The target here is xanthine phosphoribosyltransferase from Campylobacterota, a purine-salvage enzyme. The site in question sets a mixed chemical problem. Part of it is a helix whose exposed methionines invite greasy contact, yet charged residues sit close by. The rest is mostly loop, where an aromatic ring, acidic side chains and exposed backbone lie side by side. A binder must therefore bury oily surface without stranding charges, and must offer polar groups to a loop.

Target sequence: MRYYSCDELIKDAKMLCQMIDEPFDAILAVARGGLTLAHLLAECLEIRDVFTVTSQGYEGYKKLSCIQLGTLPDLGKRKNILIVDDIIDSGDTIAHLLKTIKECYPKKNFKVASLFFKKDASVQPDFSIHEAKEWIDFFWTRDMHDFNDR

Starting binder sequence: NELLTPEALRKALRIFSMLVKHFGGDEEQTDVVIRNYLSRRGYGAYFPKVKRELPAYIAELRAAGLN

Modelled complex:
């Protein structure tokens, strides 16, 4: 298991901002894991429009309309959307989200950023920093659970 | 597959020079990220070319004082 520190996140987020070489109108954070990176990228890319989606939200969308159920945010007139998550593991969750959101917004463009990816994931991020070779213990998960080990 | 224009190549080389610095020269980590970046954009076949040209590009930056 690899501990991933806050200092490491700041360094990697700065590098991600340099790698993101095209404009985006909005960020769509995959909650909860993507929220911290999404906030940092919003700051350095100067993107004000930050939206969220949960795994529950887009799973519900698979069976029903995305907008009518409120499972996906209303992206309005924004055309270029950066989807942000902490890790692309199997790729299945992000693949399902991409399929669903492109069906709802066929004229919008979507790209994916993450801190980590797996080499064999079914969908690879467009921007990322580290290959995950082992389980990642993110500081926001570990540090929020350590004080609660009763 | 899309053709890699000279402009797109220079842009990619600039980003990759930053990745080399970010990983402190760790070639394995850097190569994995570069390969993924290229493959995601349909440029996977260009990895050997990029790997050959990156050292010369970095030397060019250092000679120009751009680091």
């Amino acid at each position: 298991m690899r501990y991933y520190s806050c200092d490491e996140l700041i360094k990697d987020a700065k590098m991600l901002c340099q790698m993101i070489d095209e404009p985006f109108d909005a960020i769509l954070a995959v909650a909860r894991g993507g929220l911290t990176l999404a906030h940092l990228l919003a700051e350095c890319l100067e993107i004000r429009d930050v939206f969220t989606v949960t795994s529950q939200g887009y799973e519900g969308y698979k069976k029903l309309s995305c907008i009518q159920l409120g499972t996906l945010p209303d992206l309005g007139k924004r055309k270029n959307i950066l989807i942000v998550d902490d890790i692309i593991d199997s790729g299945d969750t992000i693949a399902h989200l991409l399929k669903t959101i492109k069906e709802c917004y066929p004229k919008k463009n979507f790209k994916v950023a993450s801190l980590f990816f797996k080499k064999d994931a079914s969908v690879q991020p467009d921007f990322s920093i580290h290959e995950a070779k082992e389980w990642i213990d993110f500081f926001w998960t570990r540090d929020m659970h350590d004080f609660n080990d009763r | 597959n899309e053709l890699l224009t000279p402009e797109a190549l220079r842009k990619a080389l600039r980003i990759f020079s930053m990745l080399v610095k970010h990983f402190g020269g760790d070639e394995e980590q850097t190569d994995v990220v570069i390969r993924n970046y290229l493959s995601r954009r349909g440029y996977g076949a260009y990895f050997p070319k990029v790997k050959r040209e990156l050292p010369a590009y970095i030397a060019e930056l250092r000679a120009a004082g751009l680091n």

The binder is a minibinder of 67 residues that meets the site with its first two helices. Helix 1 lies along the target's helix, near K11, D12, M15, Q18 and M19, while helix 2 faces the loops around F117 and the stretch from Q124 to K133. Every structure and every binding effect described here was computed by a structure prediction model judging the interface; none was measured. In each question, the parent is the best design so far, and a mutant replaces it only if predicted to bind better.

Does R to L at position 41 of the binder leave binding intact?

Yes, predicted binding is essentially untouched, and the parent stays as it is. R41 is on helix 2, where its side chain hydrogen-bonds to the backbone of the target's D126. L41 cannot make that bond and finds no lasting contact of its own. Nearby, V33 gains contact with the target's M19 while V32 loses E131. In this parent, the arginine's single polar contact seems to be worth little.

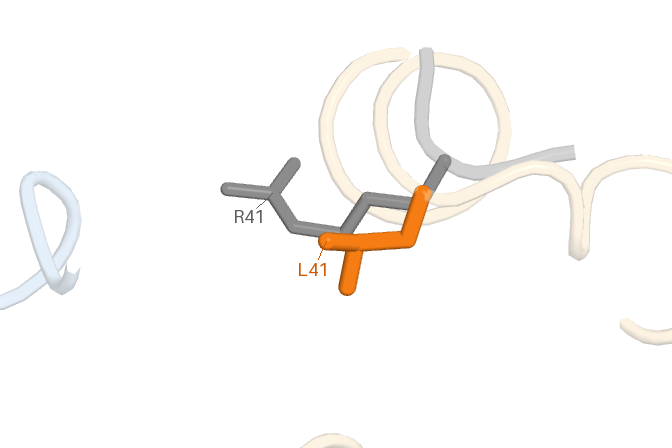
Close-up of R to L at position 41, with the parent laid onto the mutant's pose; the old side chain is gray, the new one orange, target residues would be blue, and none is close enough to be drawn. Only one of the repeated predictions is pictured each time, with dashes for its possible hydrogen bonds; the text counts only contacts that most of the models share.

Thinking about H to E at position 22, V to I at position 33 and N to D at position 36 for the binder. Worth it?

Probably not; binding is predicted to fall, so the parent is kept. On helix 1, H22 touches the target's K11, D12 and M15, with hydrogen bonds to K11 and D12. On helix 2, V33 rests against I129 and N36 against F117. The model cannot place the mutant reliably, so its new contacts are unknown. One plausible factor is that E22 brings negative charge towards D12, but the three mutations cannot be separated.

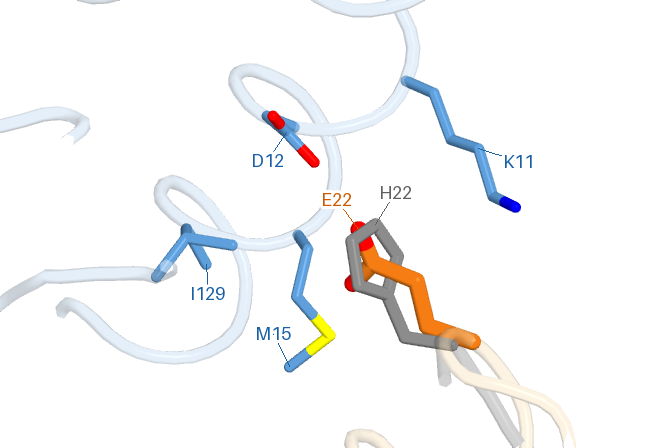
Close-up of H to E at position 22, with the mutant laid onto the parent's pose, near the target's K11, D12, M15 and I129.

Is the combination of K to R at position 11, L to F at position 19 and F to L at position 23 likely to strengthen binding?

No, it probably weakens it, and the parent stays. All three residues are on helix 1. The binder's K11 forms a salt bridge with the target's D21, which R11 does not keep. F19 spreads over M15, M19 and I129, where L19 touched only M15. L23 merely grazes I129 and H130, which F23 had covered well. H22 also loses its backbone hydrogen bond to the target's K11, and V33 loses I129. The smaller, non-aromatic L23 may fill its place less well, though the decline belongs to the trio.

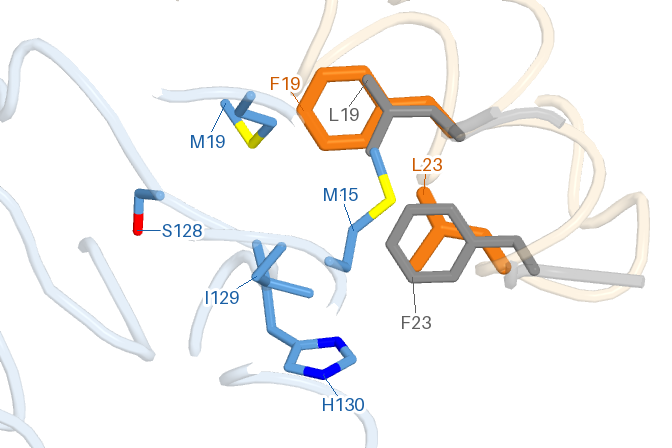
Close-up of L to F at position 19 and F to L at position 23, with the target's M15, M19, S128, I129 and H130.

Describe the binding consequence of the R to K at position 40 mutant.

Improvement, and a large one by prediction; K40 is carried into the new parent. R40, on helix 2, hydrogen-bonds through its side chain to the backbone of Q124, lies against P125 and D126, and forms a salt bridge with D126. K40 keeps the hydrogen bond and both neighbors and adds contact with Q124, but the salt bridge is no longer seen. Both side chains are positive, which suits a site beside D126. The contacts do not explain why lysine should be so much better.

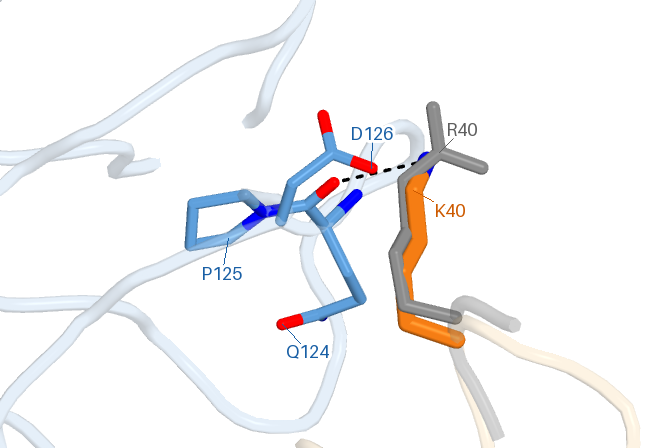
Close-up of R to K at position 40, with the target's Q124, P125 and D126.

Does combining Q to V at position 29, Y to H at position 37 and K to R at position 40 hurt the binder's binding?

Yes, it is predicted to hurt binding badly, and the parent is retained. All three positions are on helix 2. Q29 only skims the target's H130, and Y37 has slight contact with M19 and D126, whereas K40 is well engaged with Q124, P125 and D126. No dependable placement emerges for the mutant, so its contacts cannot be compared. Undoing the lysine at 40 fits a loss, but the other two mutations may share the blame.

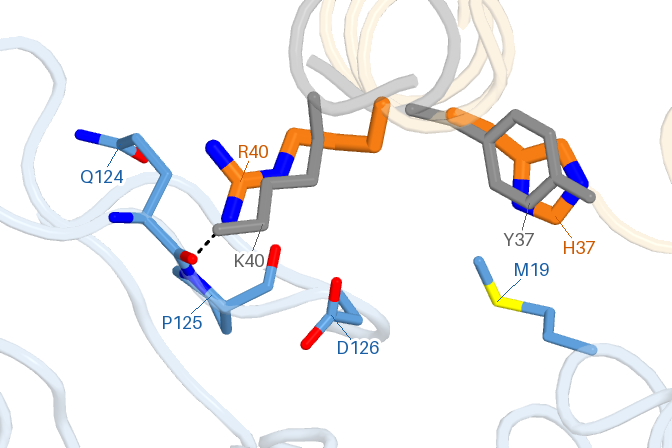
Close-up of K to R at position 40 and Y to H at position 37, with the target's M19, Q124, P125 and D126.

Does R to I at position 41 leave binding intact?

No, it is predicted to impair binding severely, so R41 stays in the parent. The arginine's side chain hydrogen-bonds to the backbone of the target's D126; I41 has no polar group to replace that bond and settles against nothing. Losing the bond is a reasonable suspect, but not a full account: leucine lost it too, at no predicted cost, when position 40 was still arginine. Whether the new lysine or the shape of isoleucine makes the difference is unresolved.

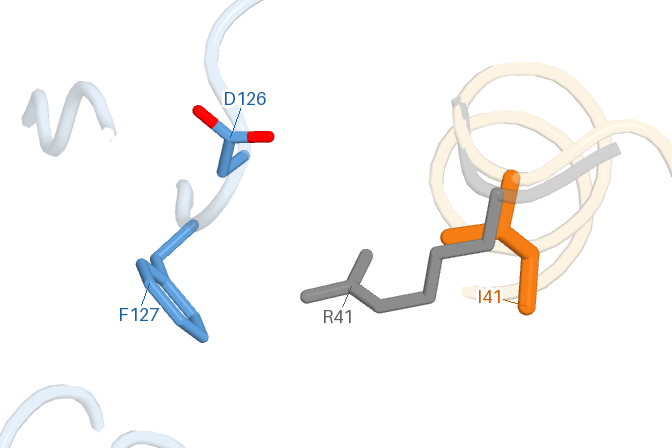
Close-up of R to I at position 41, with the target's D126 and F127.

Thinking about V to F at position 33 for the binder. Worth it?

Probably not; a steep fall in binding is predicted, and the parent is unchanged. V33 sits on helix 2, lightly touching the target's S128 and I129. With phenylalanine there, the model no longer settles on a trustworthy arrangement, so nothing certain can be said about new contacts. The likeliest reason is size: an aromatic ring is much bulkier than valine and may not fit between the helix and the loop.

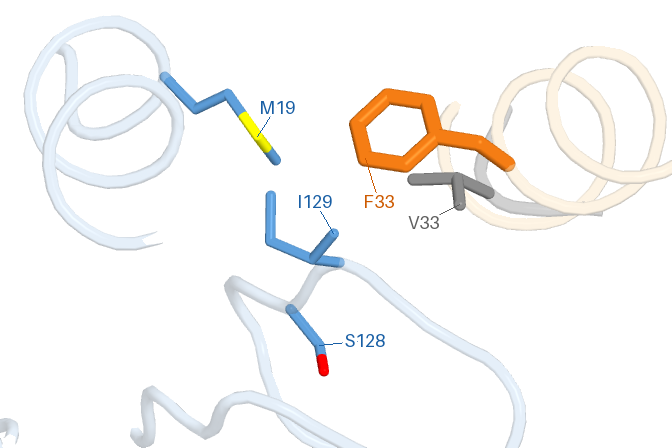
Close-up of V to F at position 33, with the target's M19, S128 and I129.

Is E to D at position 28 likely to strengthen binding?

No, it is probably neutral, and the parent stands. E28, on helix 2, forms a salt bridge with the target's K133. Aspartate has the same charge on a shorter side chain, and D28 makes no lasting contact, probably because it falls short. Since predicted binding hardly moves, this salt bridge appears to add little.

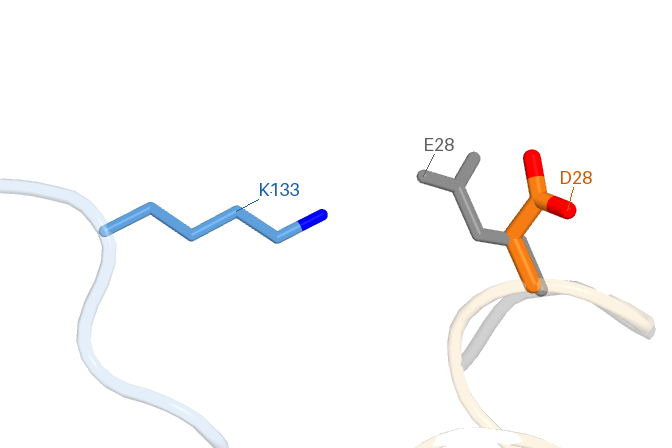
Close-up of E to D at position 28, with the target's K133.

Describe the binding consequence of the mutant with Q to N at position 29, Y to F at position 37 and R to I at position 41.

Decline, predicted to be large; the parent is kept. N29 loses the slight touch that Q29 had on the target's H130. F37 still brushes M19 and D126, just as Y37 did. I41 gives up the side-chain hydrogen bond to the backbone of D126, while K40 gains a salt bridge with D126 that does not rescue the mutant. The isoleucine alone was predicted to be just as harmful in this parent, so it could account for the result, though the other two mutations are not cleared.

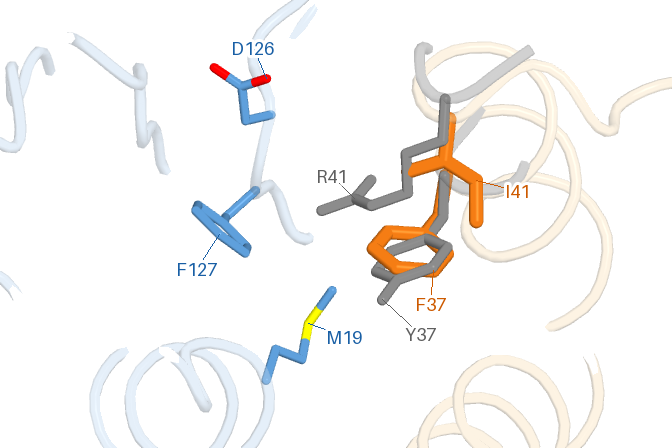
Close-up of Y to F at position 37 and R to I at position 41, with the target's M19, D126 and F127.

Does combining L to H at position 19, E to D at position 28 and Q to H at position 29 hurt the binder's binding?

Yes, it is predicted to hurt binding severely, and the parent remains. On helix 1, L19 rests against the target's M15; H19 leaves it for I129, hydrogen-bonding to that residue's backbone. On helix 2, D28 loses K133, while H29 gains hydrogen bonds to H130 and to the backbone of I129. Elsewhere R14 loses its salt bridge with D21, H22 its contact with D12, and K40 its contact with Q124. The new polar bonds evidently do not make up for the rest, but this mutant cannot say which mutation matters most.

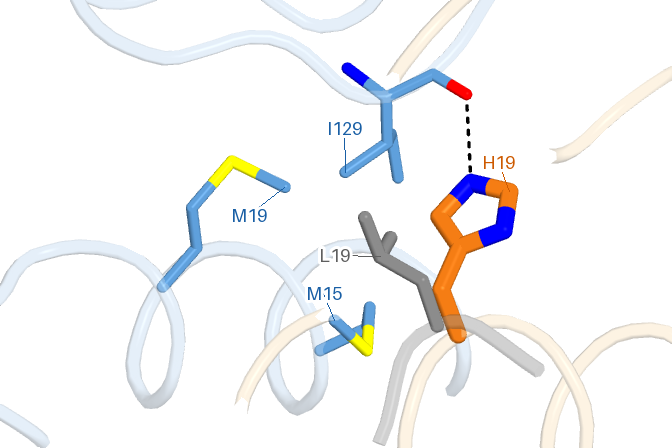
Close-up of L to H at position 19, with the target's M15, M19 and I129.

Does L to H at position 19, made alone, leave binding intact?

No, it is predicted to impair binding, though less drastically than the previous trio, and the parent keeps its leucine. Here H19 stays against the target's M15 and also hydrogen-bonds to the backbone of I129, while H22 loses its contact with D12. An extra hydrogen bond therefore comes with weaker predicted binding. A likely reason is that histidine, being more polar, is a poorer partner for methionine than leucine is.

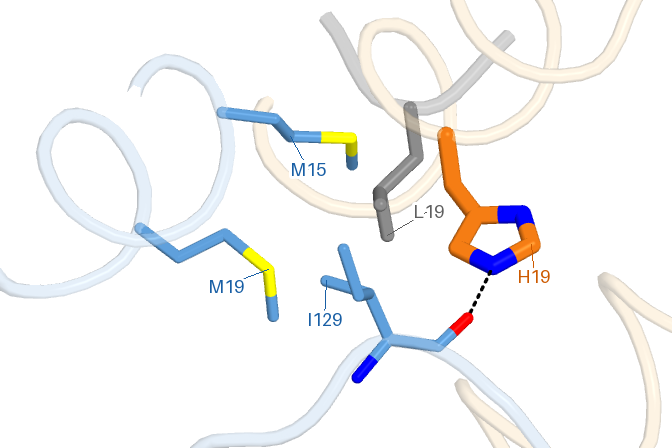
Close-up of L to H at position 19 as a single mutation, with the target's M15, M19 and I129.

Thinking about R to Y at position 14, Q to S at position 29 and N to W at position 36 for the binder. Worth it?

Not for binding; no real change is predicted, and the parent is retained. On helix 1, Y14 cannot keep the salt bridge that R14 makes with the target's D21. S29 loses the faint contact with H130. On helix 2, W36 keeps N36's hydrogen bond to Q124 and its contact with F117, and its broad aromatic surface also reaches P125, F127 and S128. K40 gains a salt bridge with D126 but leaves P125. Gains and losses may cancel, but the contacts alone cannot prove it.

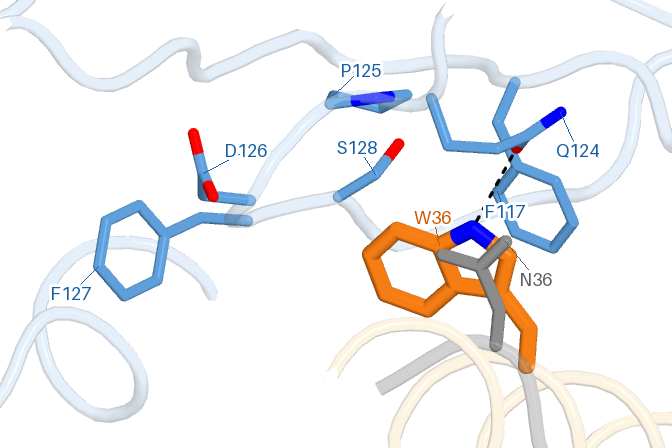
Close-up of N to W at position 36, with the target's F117, Q124, P125, D126, F127 and S128.

Is E to Q at position 28 likely to strengthen binding?

No, it is probably neutral, and the parent keeps E28. Glutamine is close to glutamate in size but carries no charge, so the salt bridge with the target's K133 goes and only a glancing touch remains. As with aspartate here, predicted binding holds steady, which again suggests that this charge pair counts for little.

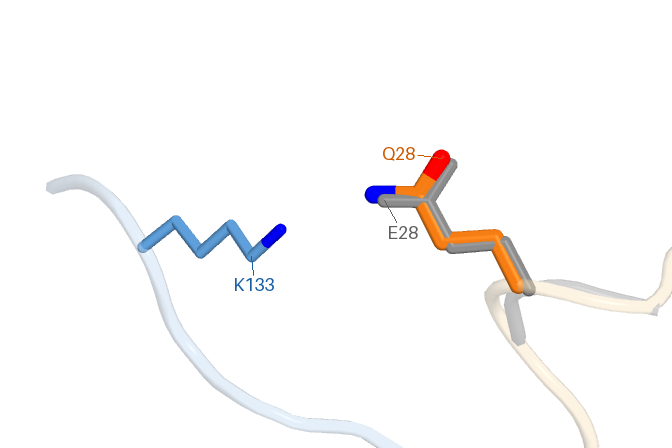
Close-up of E to Q at position 28, with the target's K133.

Describe the binding consequence of the V to A at position 32 mutant.

Improvement, by prediction, and A32 joins the parent. V32 is on helix 2, against the target's F117 and E131. A32 keeps E131 but gives up F117, so the gain comes despite a lost greasy contact. The contacts don't account for it; perhaps a smaller side chain simply sits more comfortably here.

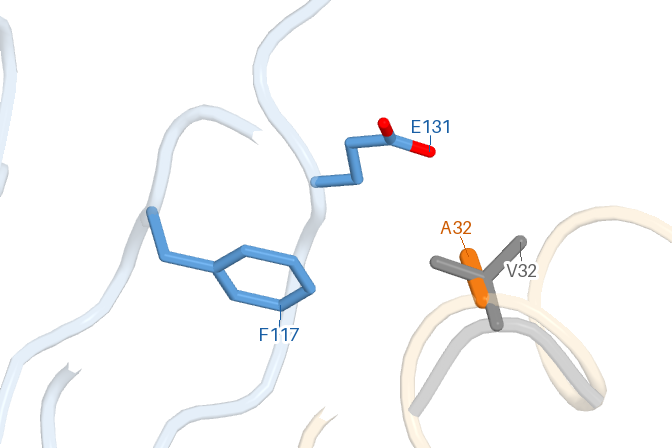
Close-up of V to A at position 32, with the target's F117 and E131.

Does combining K to Q at position 11, F to Y at position 23 and A to Y at position 32 hurt the binder's binding?

Yes, a large loss is predicted, and the parent is unchanged. In the parent, the binder's K11 pairs with the target's D21, F23 covers I129 and H130, and A32 lies against E131. The model offers no firm position for the mutant, so the fate of these contacts is unknown. Tyrosine is far bulkier than alanine, and crowding at position 32 is a fair suspicion, but Q11 also lacks the lysine's charge and no mutation is isolated.

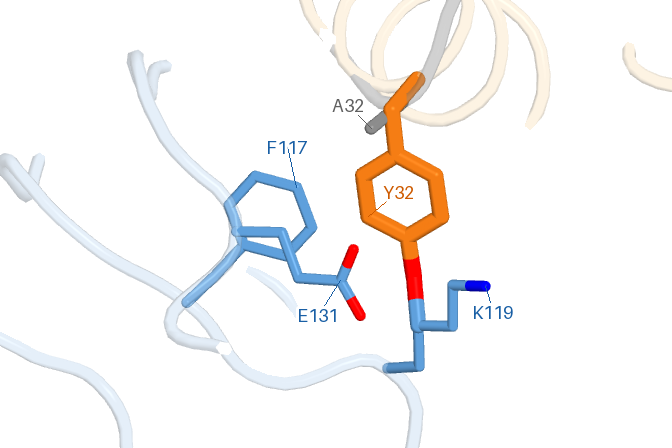
Close-up of A to Y at position 32, with the target's F117, K119 and E131.

Does combining M to L at position 18, Q to R at position 29 and V to T at position 33 leave binding intact?

Yes, and it is predicted to improve it; all three mutations enter the new parent. On helix 1, L18 touches the target's M15 and Q18 just as M18 did. On helix 2, T33 keeps V33's contact with I129 and adds a side-chain hydrogen bond to that residue's backbone. R29 ends up near the target's R2, a pairing of like charges that offers no obvious benefit. Threonine, similar in size to valine but able to hydrogen-bond, is the most visible gain, yet the credit belongs to the set.

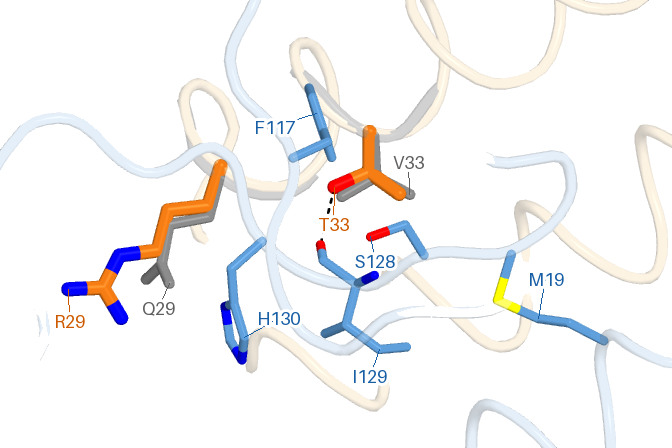
Close-up of V to T at position 33 and Q to R at position 29, with the target's M19, F117, S128, I129 and H130.

Thinking about K to S at position 11, E to D at position 28 and R to Y at position 41 for the binder. Worth it?

Probably not; binding is predicted to fall sharply, and the parent stays. S11 keeps only the light touch on the target's D21 that the binder's K11 had. D28 loses the salt bridge with K133. Y41 grazes K111 and D126 but lacks R41's hydrogen bond to the backbone of D126. New salt bridges, R14 with D21 and K40 with D126, do not prevent the decline, while L18 loses Q18 and K40 loses P125. Replacing R41 is a likely contributor, given the isoleucine result, but it is not isolated here.

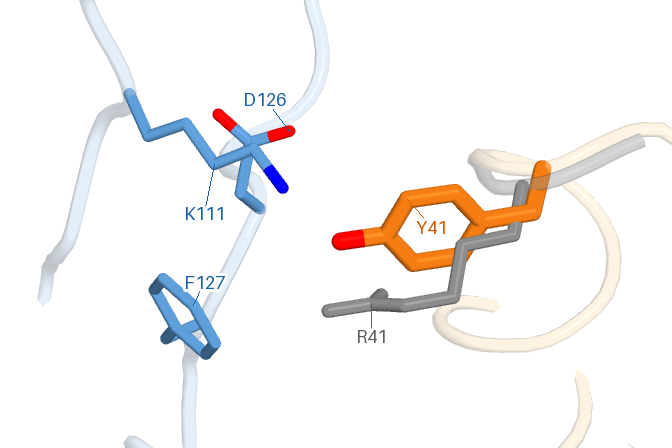
Close-up of R to Y at position 41, with the target's K111, D126 and F127.

Is K to E at position 40 likely to strengthen binding?

No, it probably weakens it greatly, and the parent keeps its lysine. K40 hydrogen-bonds to the backbone of Q124 and lies against Q124, P125 and D126. E40 retains only the contact with Q124 and places a negative charge near the negative D126. R14 gains a salt bridge with D21 and a hydrogen bond to the backbone of the target's Q18, without making up the loss. Repulsion between like charges is the natural explanation.

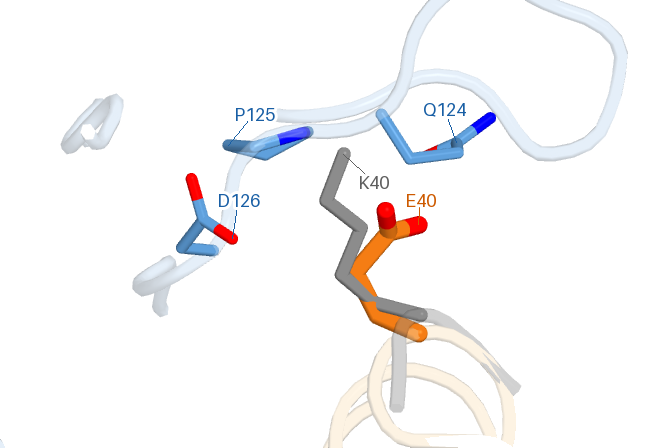
Close-up of K to E at position 40, with the target's Q124, P125 and D126.

Describe the binding consequence of the L to W at position 19 mutant.

Decline, again predicted to be large, so the parent stands. L19 rests against the target's M15 on helix 1. With tryptophan there, the model finds no arrangement it can trust, so the new contacts stay unknown. Tryptophan is greasy enough for methionine but much larger than leucine, so lack of room is the probable trouble.

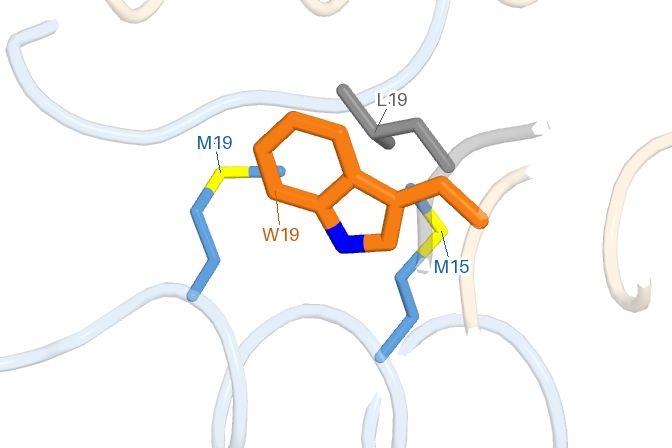
Close-up of L to W at position 19, with the target's M15 and M19.

The last parent is therefore the best design overall, predicted to bind far better than the starting one. It carries five mutations: M to L at position 18, Q to R at 29, V to A at 32, V to T at 33 and R to K at 40.

Final binder sequence: NELLTPEALRKALRIFSLLVKHFGGDEERTDATIRNYLSKRGYGAYFPKVKRELPAYIAELRAAGLN

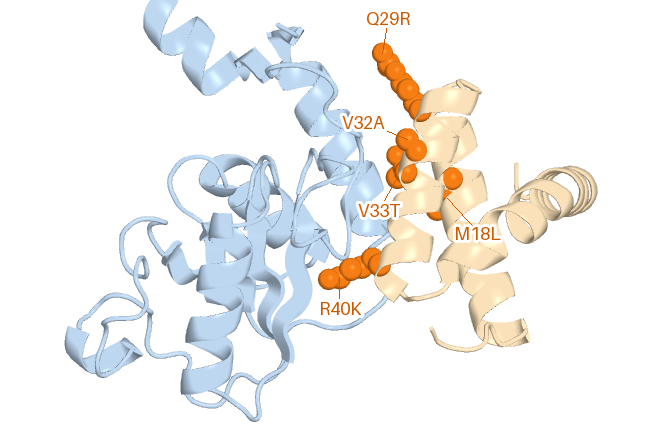
The whole final complex, with the target in pale blue, the binder in pale orange, and the side chains that differ from the start shown as orange spheres.

What, then, does this target want from a binder, as far as the predictions go? Along its helix, they favor compact greasy side chains facing the methionines. Leucine at 19 is the clearest case: histidine alone lowers predicted binding, tryptophan alone lowers it greatly, and phenylalanine appears only in a losing trio. I15 and L18 make similar contacts, and H22 and F23 link this helix to the loop, but neither H22 nor F23 was changed on its own.

At the loop, position 40 carries the most weight. It wants a positive charge beside D126, with lysine strongly favored over arginine and glutamate strongly disfavored. Position 41 is best left as arginine once lysine is at 40, since isoleucine there is costly; leucine was harmless in the original design, so the rule may depend on its neighbor. Position 33 wants a modest side chain: phenylalanine is too much, while threonine, which can also bond to the loop's backbone, came in with an improving set. Position 32 favors alanine over valine, and tyrosine there belongs to a losing combination.

Other positions look more forgiving. At 28, losing the salt bridge with K133 costs nothing noticeable, and tryptophan at 36 adds contacts without a predicted gain, at least alongside two other mutations. The predictions thus advise against bulk where the helices lie close to the target, against negative charge near D126, and against judging a mutant by its number of contacts: a new hydrogen bond or salt bridge often accompanies a loss, and one of the clear gains came from a smaller side chain that touches less.